# Side chains at a strand edge: a minibinder for a Nitrososphaerota methylase

How does a small protein hold on to a surface that is part exposed backbone, part hydrocarbon and part charge? The backbone calls for hydrogen bonds, the hydrocarbon for shelter from water, and the charges for partners or solvent. That was the problem posed by our target, a Nitrososphaerota protein annotated as a methylase involved in ubiquinone/menaquinone biosynthesis.

The target sequence: MLVQHKEGHATARKFFNSYTAPSYDLVVRTTTFGRDAAWKRRILAEIGVRKKVLDLACGTGILAAMVDTKVNRRVTGLDLTFEYLQVARKKMSLASVQATAEAIPYRDGAFDAIVSSYLAKYVDARALAGECWRVLAPGGVAVFHDFTCPENLAMYGLWKLYFAILRIAGVFARSWKEVFCDLDRVICDSCWTDKLVEALQERGFSDIECKRYTLGTAGMVVARKP

The starting minibinder, 91 residues long: SSDDDDIIIRLWPPDGDPDKPIVLTVLPDDDDDETEEFIFDMVEWLFKPPKFIIIVKKGGEVIAEITASNTDDIEEVKEKVEEAIEKLFED

In silico complex, binder last:
């Protein structure tokens, strides 16, 4: 049951570990040229005034820290990688649990919103959609963001050139070598937007939207539980 | 103090290997009431497996160990969790 996507989990553990955790915030900000924050703001715009928020694959807590807690809102973090949760705990107060997104250790209907960034390409879409459905209250919303493979030929070429440059940078940023060498293949092979939209439809989510950003290099899928 | 304060939950699903429990590591919030609510939502989920153990650590030291099963009174387990969380936030 929980082993459906062992290859995706193995890739995630290769990329997210004790060697990458300390520099994650700097590397993601610099390699996305600041777009990471902009994409995360679009995620948060979709949850409205919902109070109980689950940050699925919260990592070092970048997205969780952006959630406005002034309005009696609560953010729960979940991540597979303990070392990333440790980084988050040192920089912010965040209740979190080390667990897989394919088996969320909370009661049915515990959350009003689920937000996630950089998870969908690593997990089984049907297992993810099922658990998100289970833990969301009626009227809740799920928002998933991740990199996408550009479809425009010219943009794809520039994108591959960018990753060629990152591979060279990996010689000097050794903790990130495997990420810089393999991430473009992982993104394009995942086909995560199509698989997730299909899985969400099959589960019964409504109002499903798929949006692309930054010339097709990032995407967001939004779905509502009726 | 929160860097070393962990709640460890071991559980034995009915179809799983009795010698290999599933282990969840919870990193609590700074607020005791929010941490209690956070754990209570997990306890409702935990009452599906036949057996689980909740271990509360303060500064790396075990300060409480709660053993329960899905046949126990869930409100009694929640009271034990509440007492353990009060100890975790004690001066």
């Amino acid at each position: 049951m929980l082993v459906q996507h062992k290859e995706g989990h193995a890739t995630a553990r290769k990329f997210f570990n004790s060697y990458t955790a300390p520099s994650y915030d700097l590397v993601v900000r610099t390699t996305t040229f600041g777009r990471d924050a902009a994409w995360k703001r679009r995620i948060l715009a979709e949850i409205g005034v919902r109070k109980k928020v689950l940050d699925l694959a919260c990592g070092t807590g970048i997205l969780a820290a952006m959630v406005d807690t002034k309005v009696n809102r609560r953010v729960t973090g979940l991540d597979l990688t303990f070392e990333y949760l440790q980084v988050a705990r040192k920089k912010m107060s965040l209740a979190s649990v080390q667990a897989t997104a394919e088996a969320i250790p909370y009661r049915d209907g515990a959350f009003d919103a689920i937000v996630s960034s950089y998870l969908a390409k690593y997990v089984d879409a049907r297992a993810l959609a099922g658990e998100c459905w289970r833990v969301l209250a009626p009227g809740g919303v799920a928002v998933f963001h991740d990199f996408t493979c550009p479809e425009n030929l010219a943009m794809y070429g520039l994108w591959k050139l960018y990753f060629a440059i990152l591979r060279i940078a990996g010689v000097f940023a050794r903790s990130w070598k495997e990420v810089f060498c393999d991430l473009d293949r992982v993104i394009c092979d995942s086909c995560w937007t199509d698989k997730l939209v299909e899985a969400l439809q099959e589960r019964g989510f409504s109002d499903i939207e798929c949006k692309r950003y930054t010339l097709g290099t990032a995407g967001m899928v939004v779905a509502r539980k009726p | 103090s929160s860097d070393d304060d962990d709640i460890i939950i071991r559980l034995w699903p009915p179809d799983g290997d009795p010698d290999k429990p599933i282990v969840l590591t919870v990193l609590p919030d700074d607020d005791d009431d929010e941490t209690e609510e956070f754990i209570f939502d997990m306890v409702e989920w935990l009452f599906k497996p036949p057996k689980f153990i909740i271990i509360v650590k303060k500064g790396g030291e075990v300060i409480a160990e709660i053993t329960a099963s899905n046949t126990d009174d869930i409100e009694e387990v929640k009271e034990k969790v509440e007492e353990a969380i009060e100890k975790l936030f004690e001066d």

All structures and outcomes here came from predicting and scoring complexes, and none was measured.

At the start, the binder's second strand paired with the backbone of target Ser96 and Gln98. Its first helix lay across target Pro105, Tyr106 and Arg107, and its acidic N-terminal segment met target Arg89. A script chose the substitutions, and each variant was built on the running best and compared with it.

## Aspartate in place of Ser2

Binder Ser2 made a backbone hydrogen bond to target Arg89. With aspartate there, the variant ranked about the same, and the start remained the running best. Asp2 only grazed the arginine, so the added negative charge apparently found no steady partner.

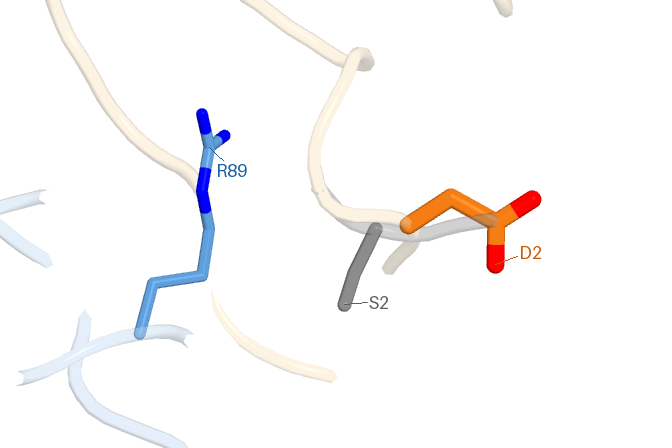
Aspartate in place of Ser2 near target Arg89, with the old side chain gray, the new one orange and the target blue. Only one of the repeated predictions is pictured each time, with dashes for its possible hydrogen bonds; the text goes by what most predictions agree on, which may be fewer bonds.

## Arginine in place of both Met42 and Glu44

On the binder's first helix, Met42 rested against target Pro105 and Tyr106, and Glu44 against target Arg107. Arginine at both positions was predicted to bind far worse, and the pair was dropped.

The binder could not be placed reliably, leaving no new contacts to interpret. Burying a charge where methionine had been could be costly, as could bringing positive charge toward Arg107, but the two effects were not separated.

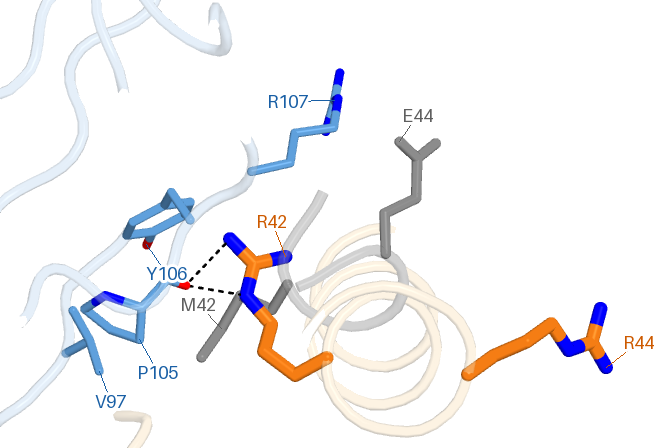
Arginine in place of Met42 and Glu44, with target Val97, Pro105, Tyr106 and Arg107.

## Glutamine in place of Leu24

Leu24, on the binder's second strand, touched the ring of target Pro105. With glutamine, the modelled interface deteriorated sharply, so leucine stayed. No dependable pose emerged. Glutamine is close to leucine in size, which suggests the trouble was polarity: a proline ring offers an amide no hydrogen bond to repay the loss of water.

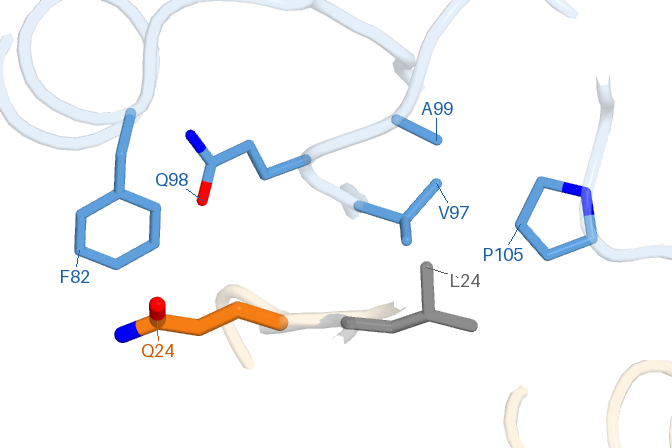
Glutamine in place of Leu24, with target Phe82, Val97, Gln98, Ala99 and Pro105.

## Glutamate in place of Leu27

Binder Leu27 nestled among target Phe82, Leu85 and Arg89, while its backbone paired with Ser96. The glutamate variant ranked far lower and was set aside.

Its position on the target was uncertain. You might expect an acid to suit a neighboring arginine, but arginine also has a hydrocarbon stem, and together with phenylalanine and leucine it probably made this spot too greasy for a carboxylate.

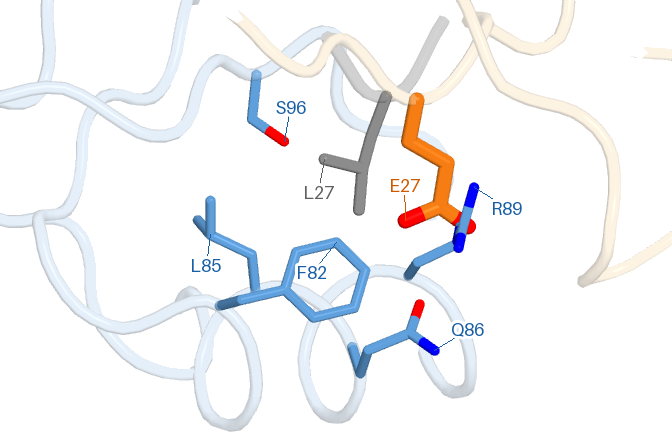
Glutamate in place of Leu27, laid onto the earlier design's pose, with target Phe82, Leu85, Gln86, Arg89 and Ser96.

## Tyrosine in place of both Leu27 and Phe38

This variant put tyrosine at that same leucine and at binder Phe38, a helix residue lying against target Thr76, Ala95, Ser96 and Tyr106. It was far inferior by the score, and neither substitution was kept. Again the prediction gave no trustworthy arrangement. Both side chains grew, so crowding was plausible, although either or both could have been responsible.

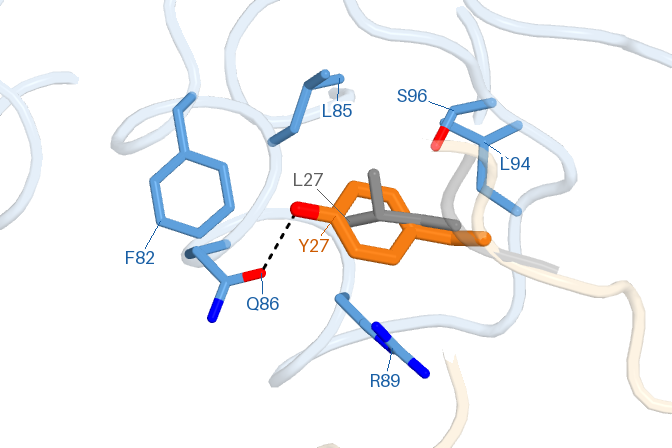
Tyrosine in place of Leu27, with target Phe82, Leu85, Gln86, Arg89, Leu94 and Ser96.

## Tyrosine in place of Asp3

Back in the binder's N-terminal loop, Asp3 had a backbone hydrogen bond to target Arg89. Tyrosine left the ranking essentially unchanged and was not adopted. It preserved that bond and leaned on target Arg89 and Lys90, while binder Ser2 lost its own bond to Arg89. The gain and loss may have cancelled.

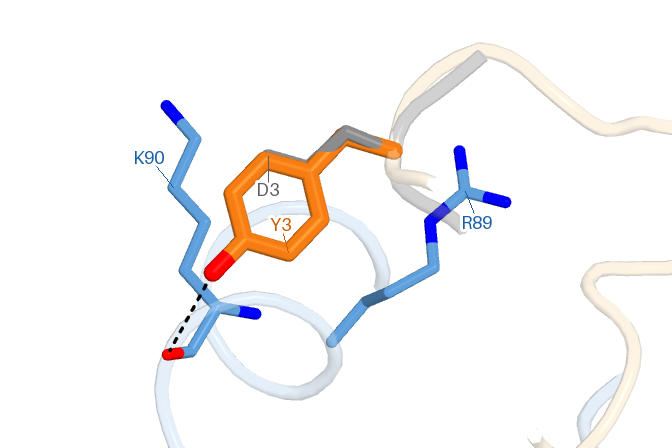
Tyrosine in place of Asp3, with target Arg89 and Lys90.

## Proline in place of Asp29

Just past the binder's second strand, Asp29 hydrogen-bonded to target Ser93 and touched Ala95. With proline, the design was predicted to bind better and became the running best.

Pro29 kept the Ala95 contact but gave up the bond to Ser93, and binder Asp30 also lost a hydrogen bond to that serine. The contacts therefore did not explain the gain. Proline restricts the backbone, and it may have held this loop in a shape suited to the target.

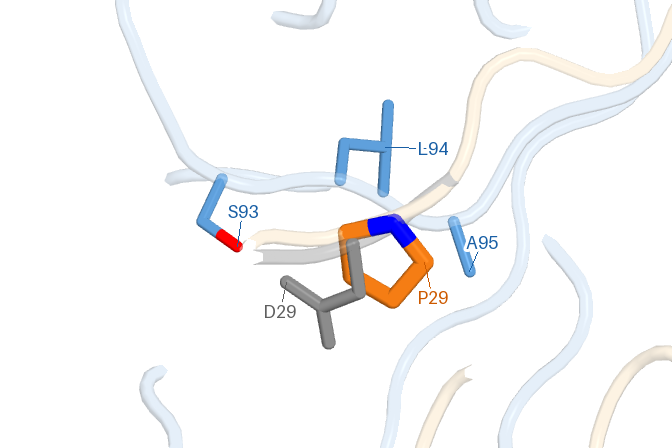
Proline in place of Asp29, with target Ser93, Leu94 and Ala95.

## Asparagine in place of Asp4

Binder Asp4 sat in the N-terminal loop without a lasting target contact. The asparagine variant ranked level with the running best and was not retained. Asn4 merely brushed target Arg89, suggesting that this particular charge mattered little.

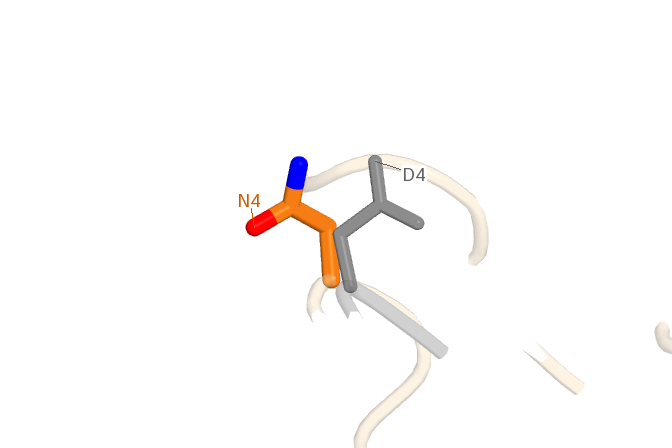
Asparagine in place of Asp4, with no target residue near enough to be drawn.

## Valine in place of Leu27

Here valine replaced the binder leucine that contacted target Phe82, Leu85 and Arg89. Predicted binding hardly moved, and Leu27 stayed.

Val27 no longer reached Leu85, but it retained the other side-chain contacts and the backbone bond to target Ser96. Set beside glutamate, this suggested that nonpolar character mattered more than leucine's exact length.

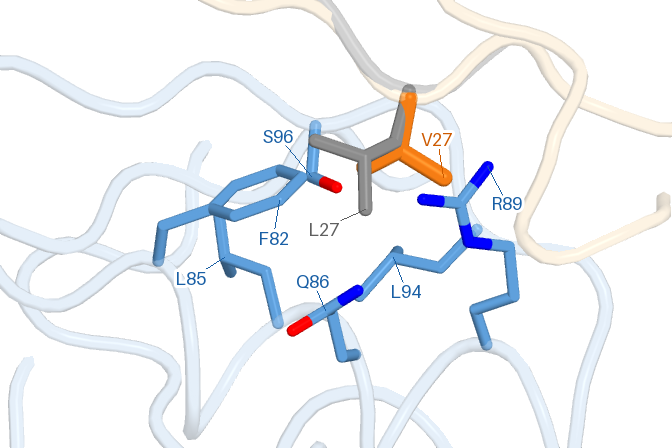
Valine in place of Leu27, with target Phe82, Leu85, Gln86, Arg89, Leu94 and Ser96.

## Leucine in place of Asp6

On the binder's first strand, Asp6 formed a salt bridge with target Arg89. The modelled interface improved with leucine, which joined Pro29 in the running best.

Leu6 settled against target Phe82. Arg89 lost its backbone hydrogen bonds with binder Ser2, Asp3 and Asp5, but gained one with Pro28 and a salt bridge with Asp30. Binder Thr25 also added a hydrogen bond to target Gln98. Covering the aromatic ring probably helped, especially since the arginine could find partners elsewhere.

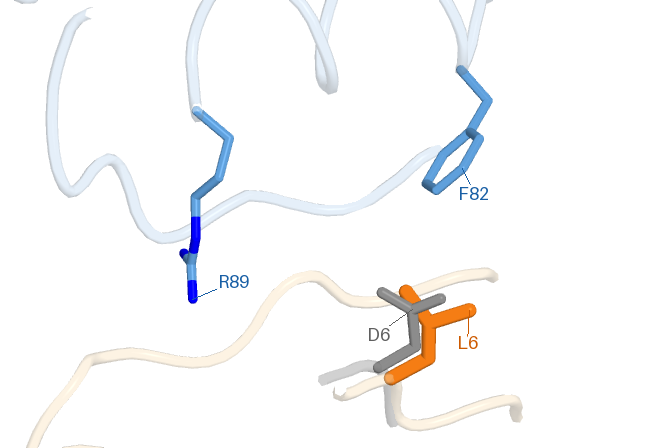
Leucine in place of Asp6, with target Phe82 and Arg89.

## Serine in place of Thr25

Binder Thr25, in the second strand, touched target Phe82 and held Gln98 through backbone pairing and that added hydrogen bond. Serine was comparable by the score, so threonine remained. All those interactions survived, implying that threonine's extra methyl group contributed little.

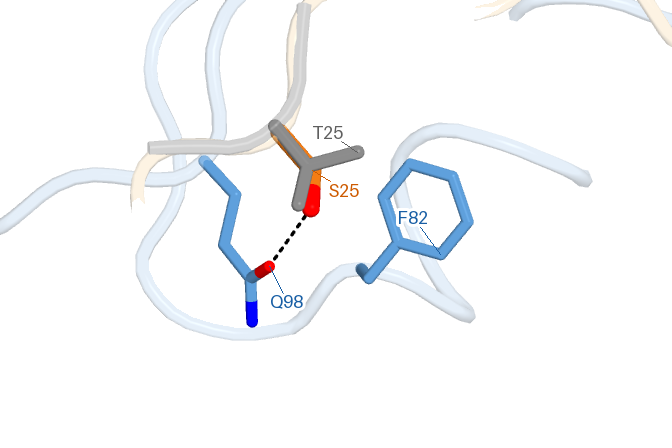
Serine in place of Thr25, with target Phe82 and Gln98.

## Alanine in place of Trp45

From the binder's first helix, Trp45 covered target Pro105 and Tyr106 and hydrogen-bonded to the backbone of Ile104. Alanine was expected to reduce affinity and was rejected.

Ala45 reached only Tyr106. Contacts shifted elsewhere too, including loss of the salt bridge between binder Asp30 and target Arg89. Most likely, a methyl group could replace neither the indole's broad surface nor its hydrogen-bond donor.

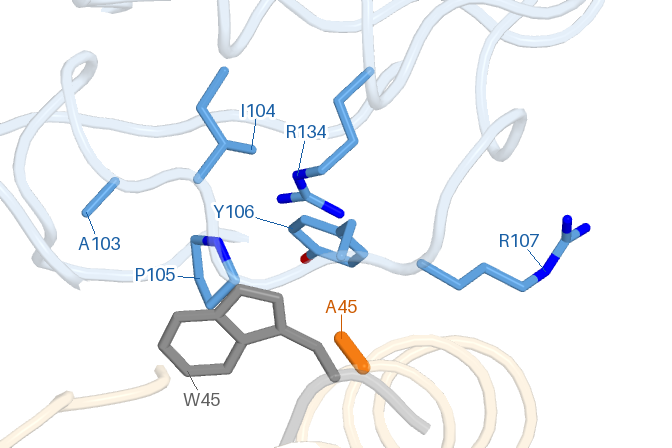
Alanine in place of Trp45, with target Ala103, Ile104, Pro105, Tyr106, Arg107 and Arg134.

## Isoleucine in place of Val26

Val26, in the binder's pairing strand, sat against target Val97. Isoleucine, just one carbon larger, ranked lower and was not kept.

Ile26 still met Val97, and binder Asp30 gained contact with target Ser93. Along the strand, however, binder Leu24 lost target Ala99, Thr25 lost its extra bond to target Gln98, and Leu27 lost target Arg89. The added bulk may have nudged the strand out of its close fit.

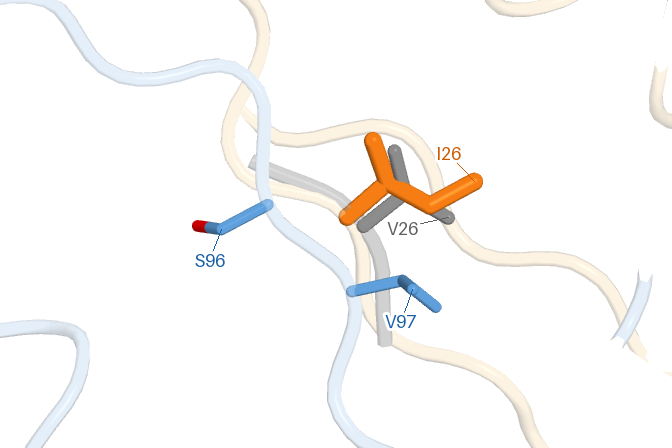
Isoleucine in place of Val26, with target Ser96 and Val97.

## Tryptophan in place of Phe38

Binder Phe38 faced target Thr76, Ala95, Ser96 and Tyr106, a patch rich in hydroxyl groups. Tryptophan there was predicted to bind worse, and the running best stood.

Trp38 kept those neighbors and added a hydrogen bond to Tyr106. Binder Asp30 traded its salt bridge with target Arg89 for contact with Ser93, and binder Leu24 left target Ala99. Perhaps accommodating the larger ring cost more than the new bond returned.

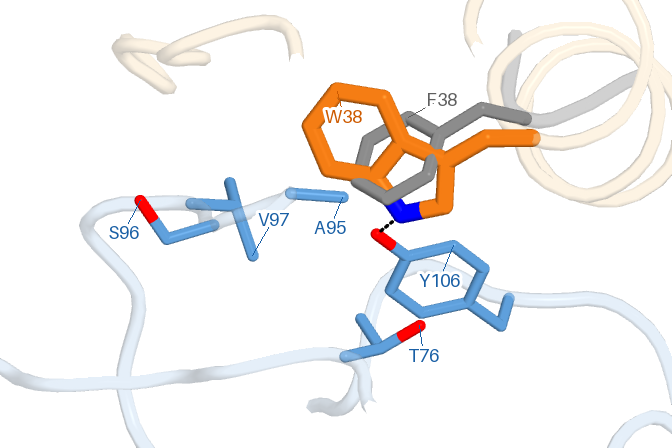
Tryptophan in place of Phe38, with target Thr76, Ala95, Ser96, Val97 and Tyr106.

## Histidine in place of Phe38

Histidine was then tried in place of the same binder phenylalanine, against the same patch. This variant ranked higher, and His38 was carried forward with Leu6 and Pro29.

His38 let go of target Thr76, kept Ala95, Ser96 and Tyr106, and hydrogen-bonded to the tyrosine. The binder's N-terminal loop regained its backbone bonds to target Arg89, while binder Leu24, Thr25 and Pro28 each lost a contact. Since tryptophan had also bonded to Tyr106, the advantage plausibly lay in doing so with a smaller, more polar ring.

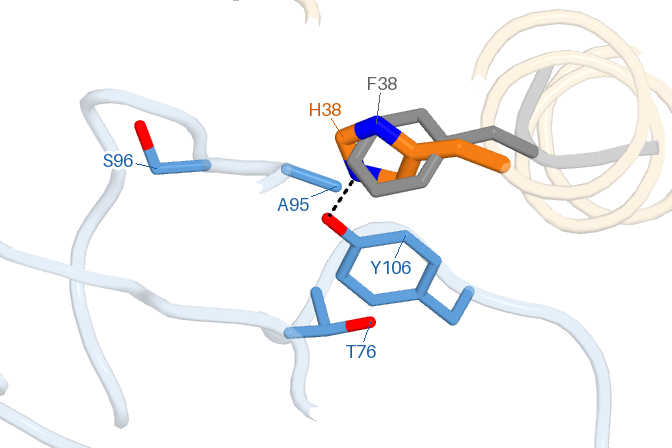
Histidine in place of Phe38, with target Thr76, Ala95, Ser96 and Tyr106.

## Asparagine in place of His38 and methionine in place of Pro49

Asparagine replaced binder His38, which touched target Ala95, Ser96 and Tyr106, and methionine replaced binder Pro49, a loop residue with no persistent target contact. The pair was far superior by the score, and both entered the running best.

Asn38 hydrogen-bonded to target Thr76 and Tyr106 while resting against Ala95 and Tyr106, and binder Asp41 gained contact with that tyrosine. Met49 found no steady partner on the target. A compact amide between hydroxyl groups offered an attractive explanation, but removing proline could also have changed the loop, so neither substitution could take the credit alone.

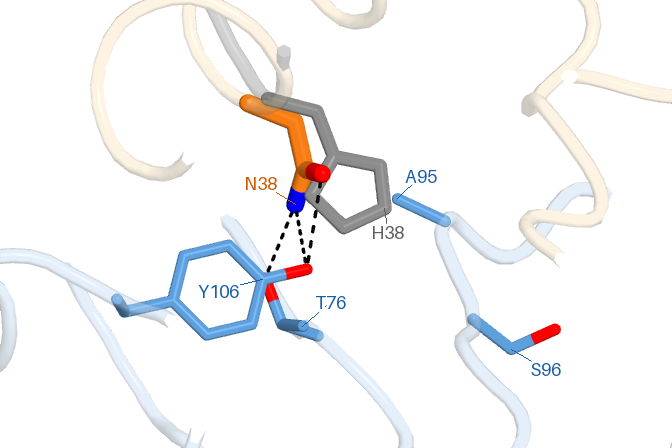
Asparagine in place of His38, with target Thr76, Ala95, Ser96 and Tyr106.

## Asparagine in place of Glu34

Glu34, early in the binder's first helix, lay against target Arg74. Asparagine made no appreciable difference to the ranking and was left out. Asn34 maintained the contact, although binder Ser2 lost its bond to target Arg89. The charge seemed dispensable, perhaps because binder Glu37 supplied the salt bridge to Arg74.

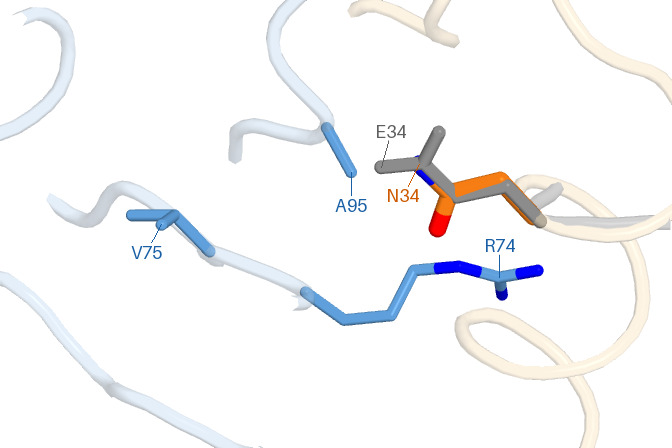
Asparagine in place of Glu34, with target Arg74, Val75 and Ala95.

## The overall best design

The best design carried leucine in place of Asp6, proline in place of Asp29, asparagine in place of Phe38 and methionine in place of Pro49. It ranked far higher than the start, and its interface was predicted with confidence.

Its sequence: SSDDDLIIIRLWPPDGDPDKPIVLTVLPPDDDDETEENIFDMVEWLFKMPKFIIIVKKGGEVIAEITASNTDDIEEVKEKVEEAIEKLFED

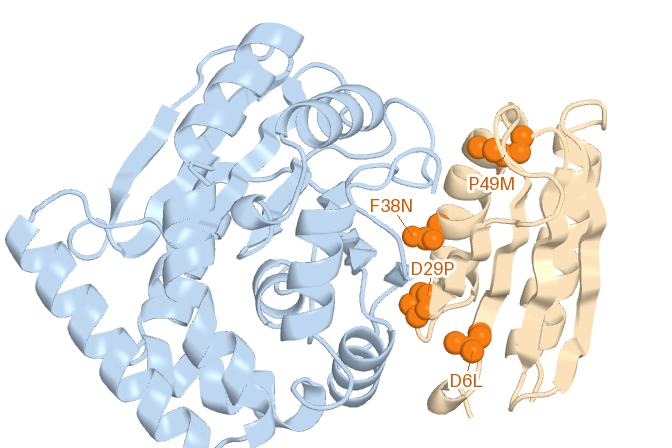
The whole final complex, with the target pale blue, the binder pale orange and the side chains that differ from the start as orange spheres.

## What the predictions favored

So what did this target want? The predictions favored a binder strand paired with target Ser96 and Gln98 and lined with modest nonpolar side chains: leucine at 24, valine at 26, and leucine or valine at 27, with threonine or serine at 25. Around that strand, they preferred binder Leu6 against target Phe82 and proline at loop position 29.

On the binder's helix, they favored a small, polar hydrogen-bonding residue at 38, facing target Thr76 and Tyr106, with asparagine ranking highest in the company of Met49. Binder Met42 and Trp45 supplied broad nonpolar cover for target Pro105 and Tyr106. Binder Glu37, Asp41 and Lys48 formed salt bridges, though their importance went untested, and the substitutions at 2, 3, 4 and 34 made little difference.

The changes to avoid in the binder, by these predictions, were a polar side chain at 24, an acid at 27, extra bulk at 26 or 38, truncation of Trp45, and the paired introduction of arginines at 42 and 44 or tyrosines at 27 and 38.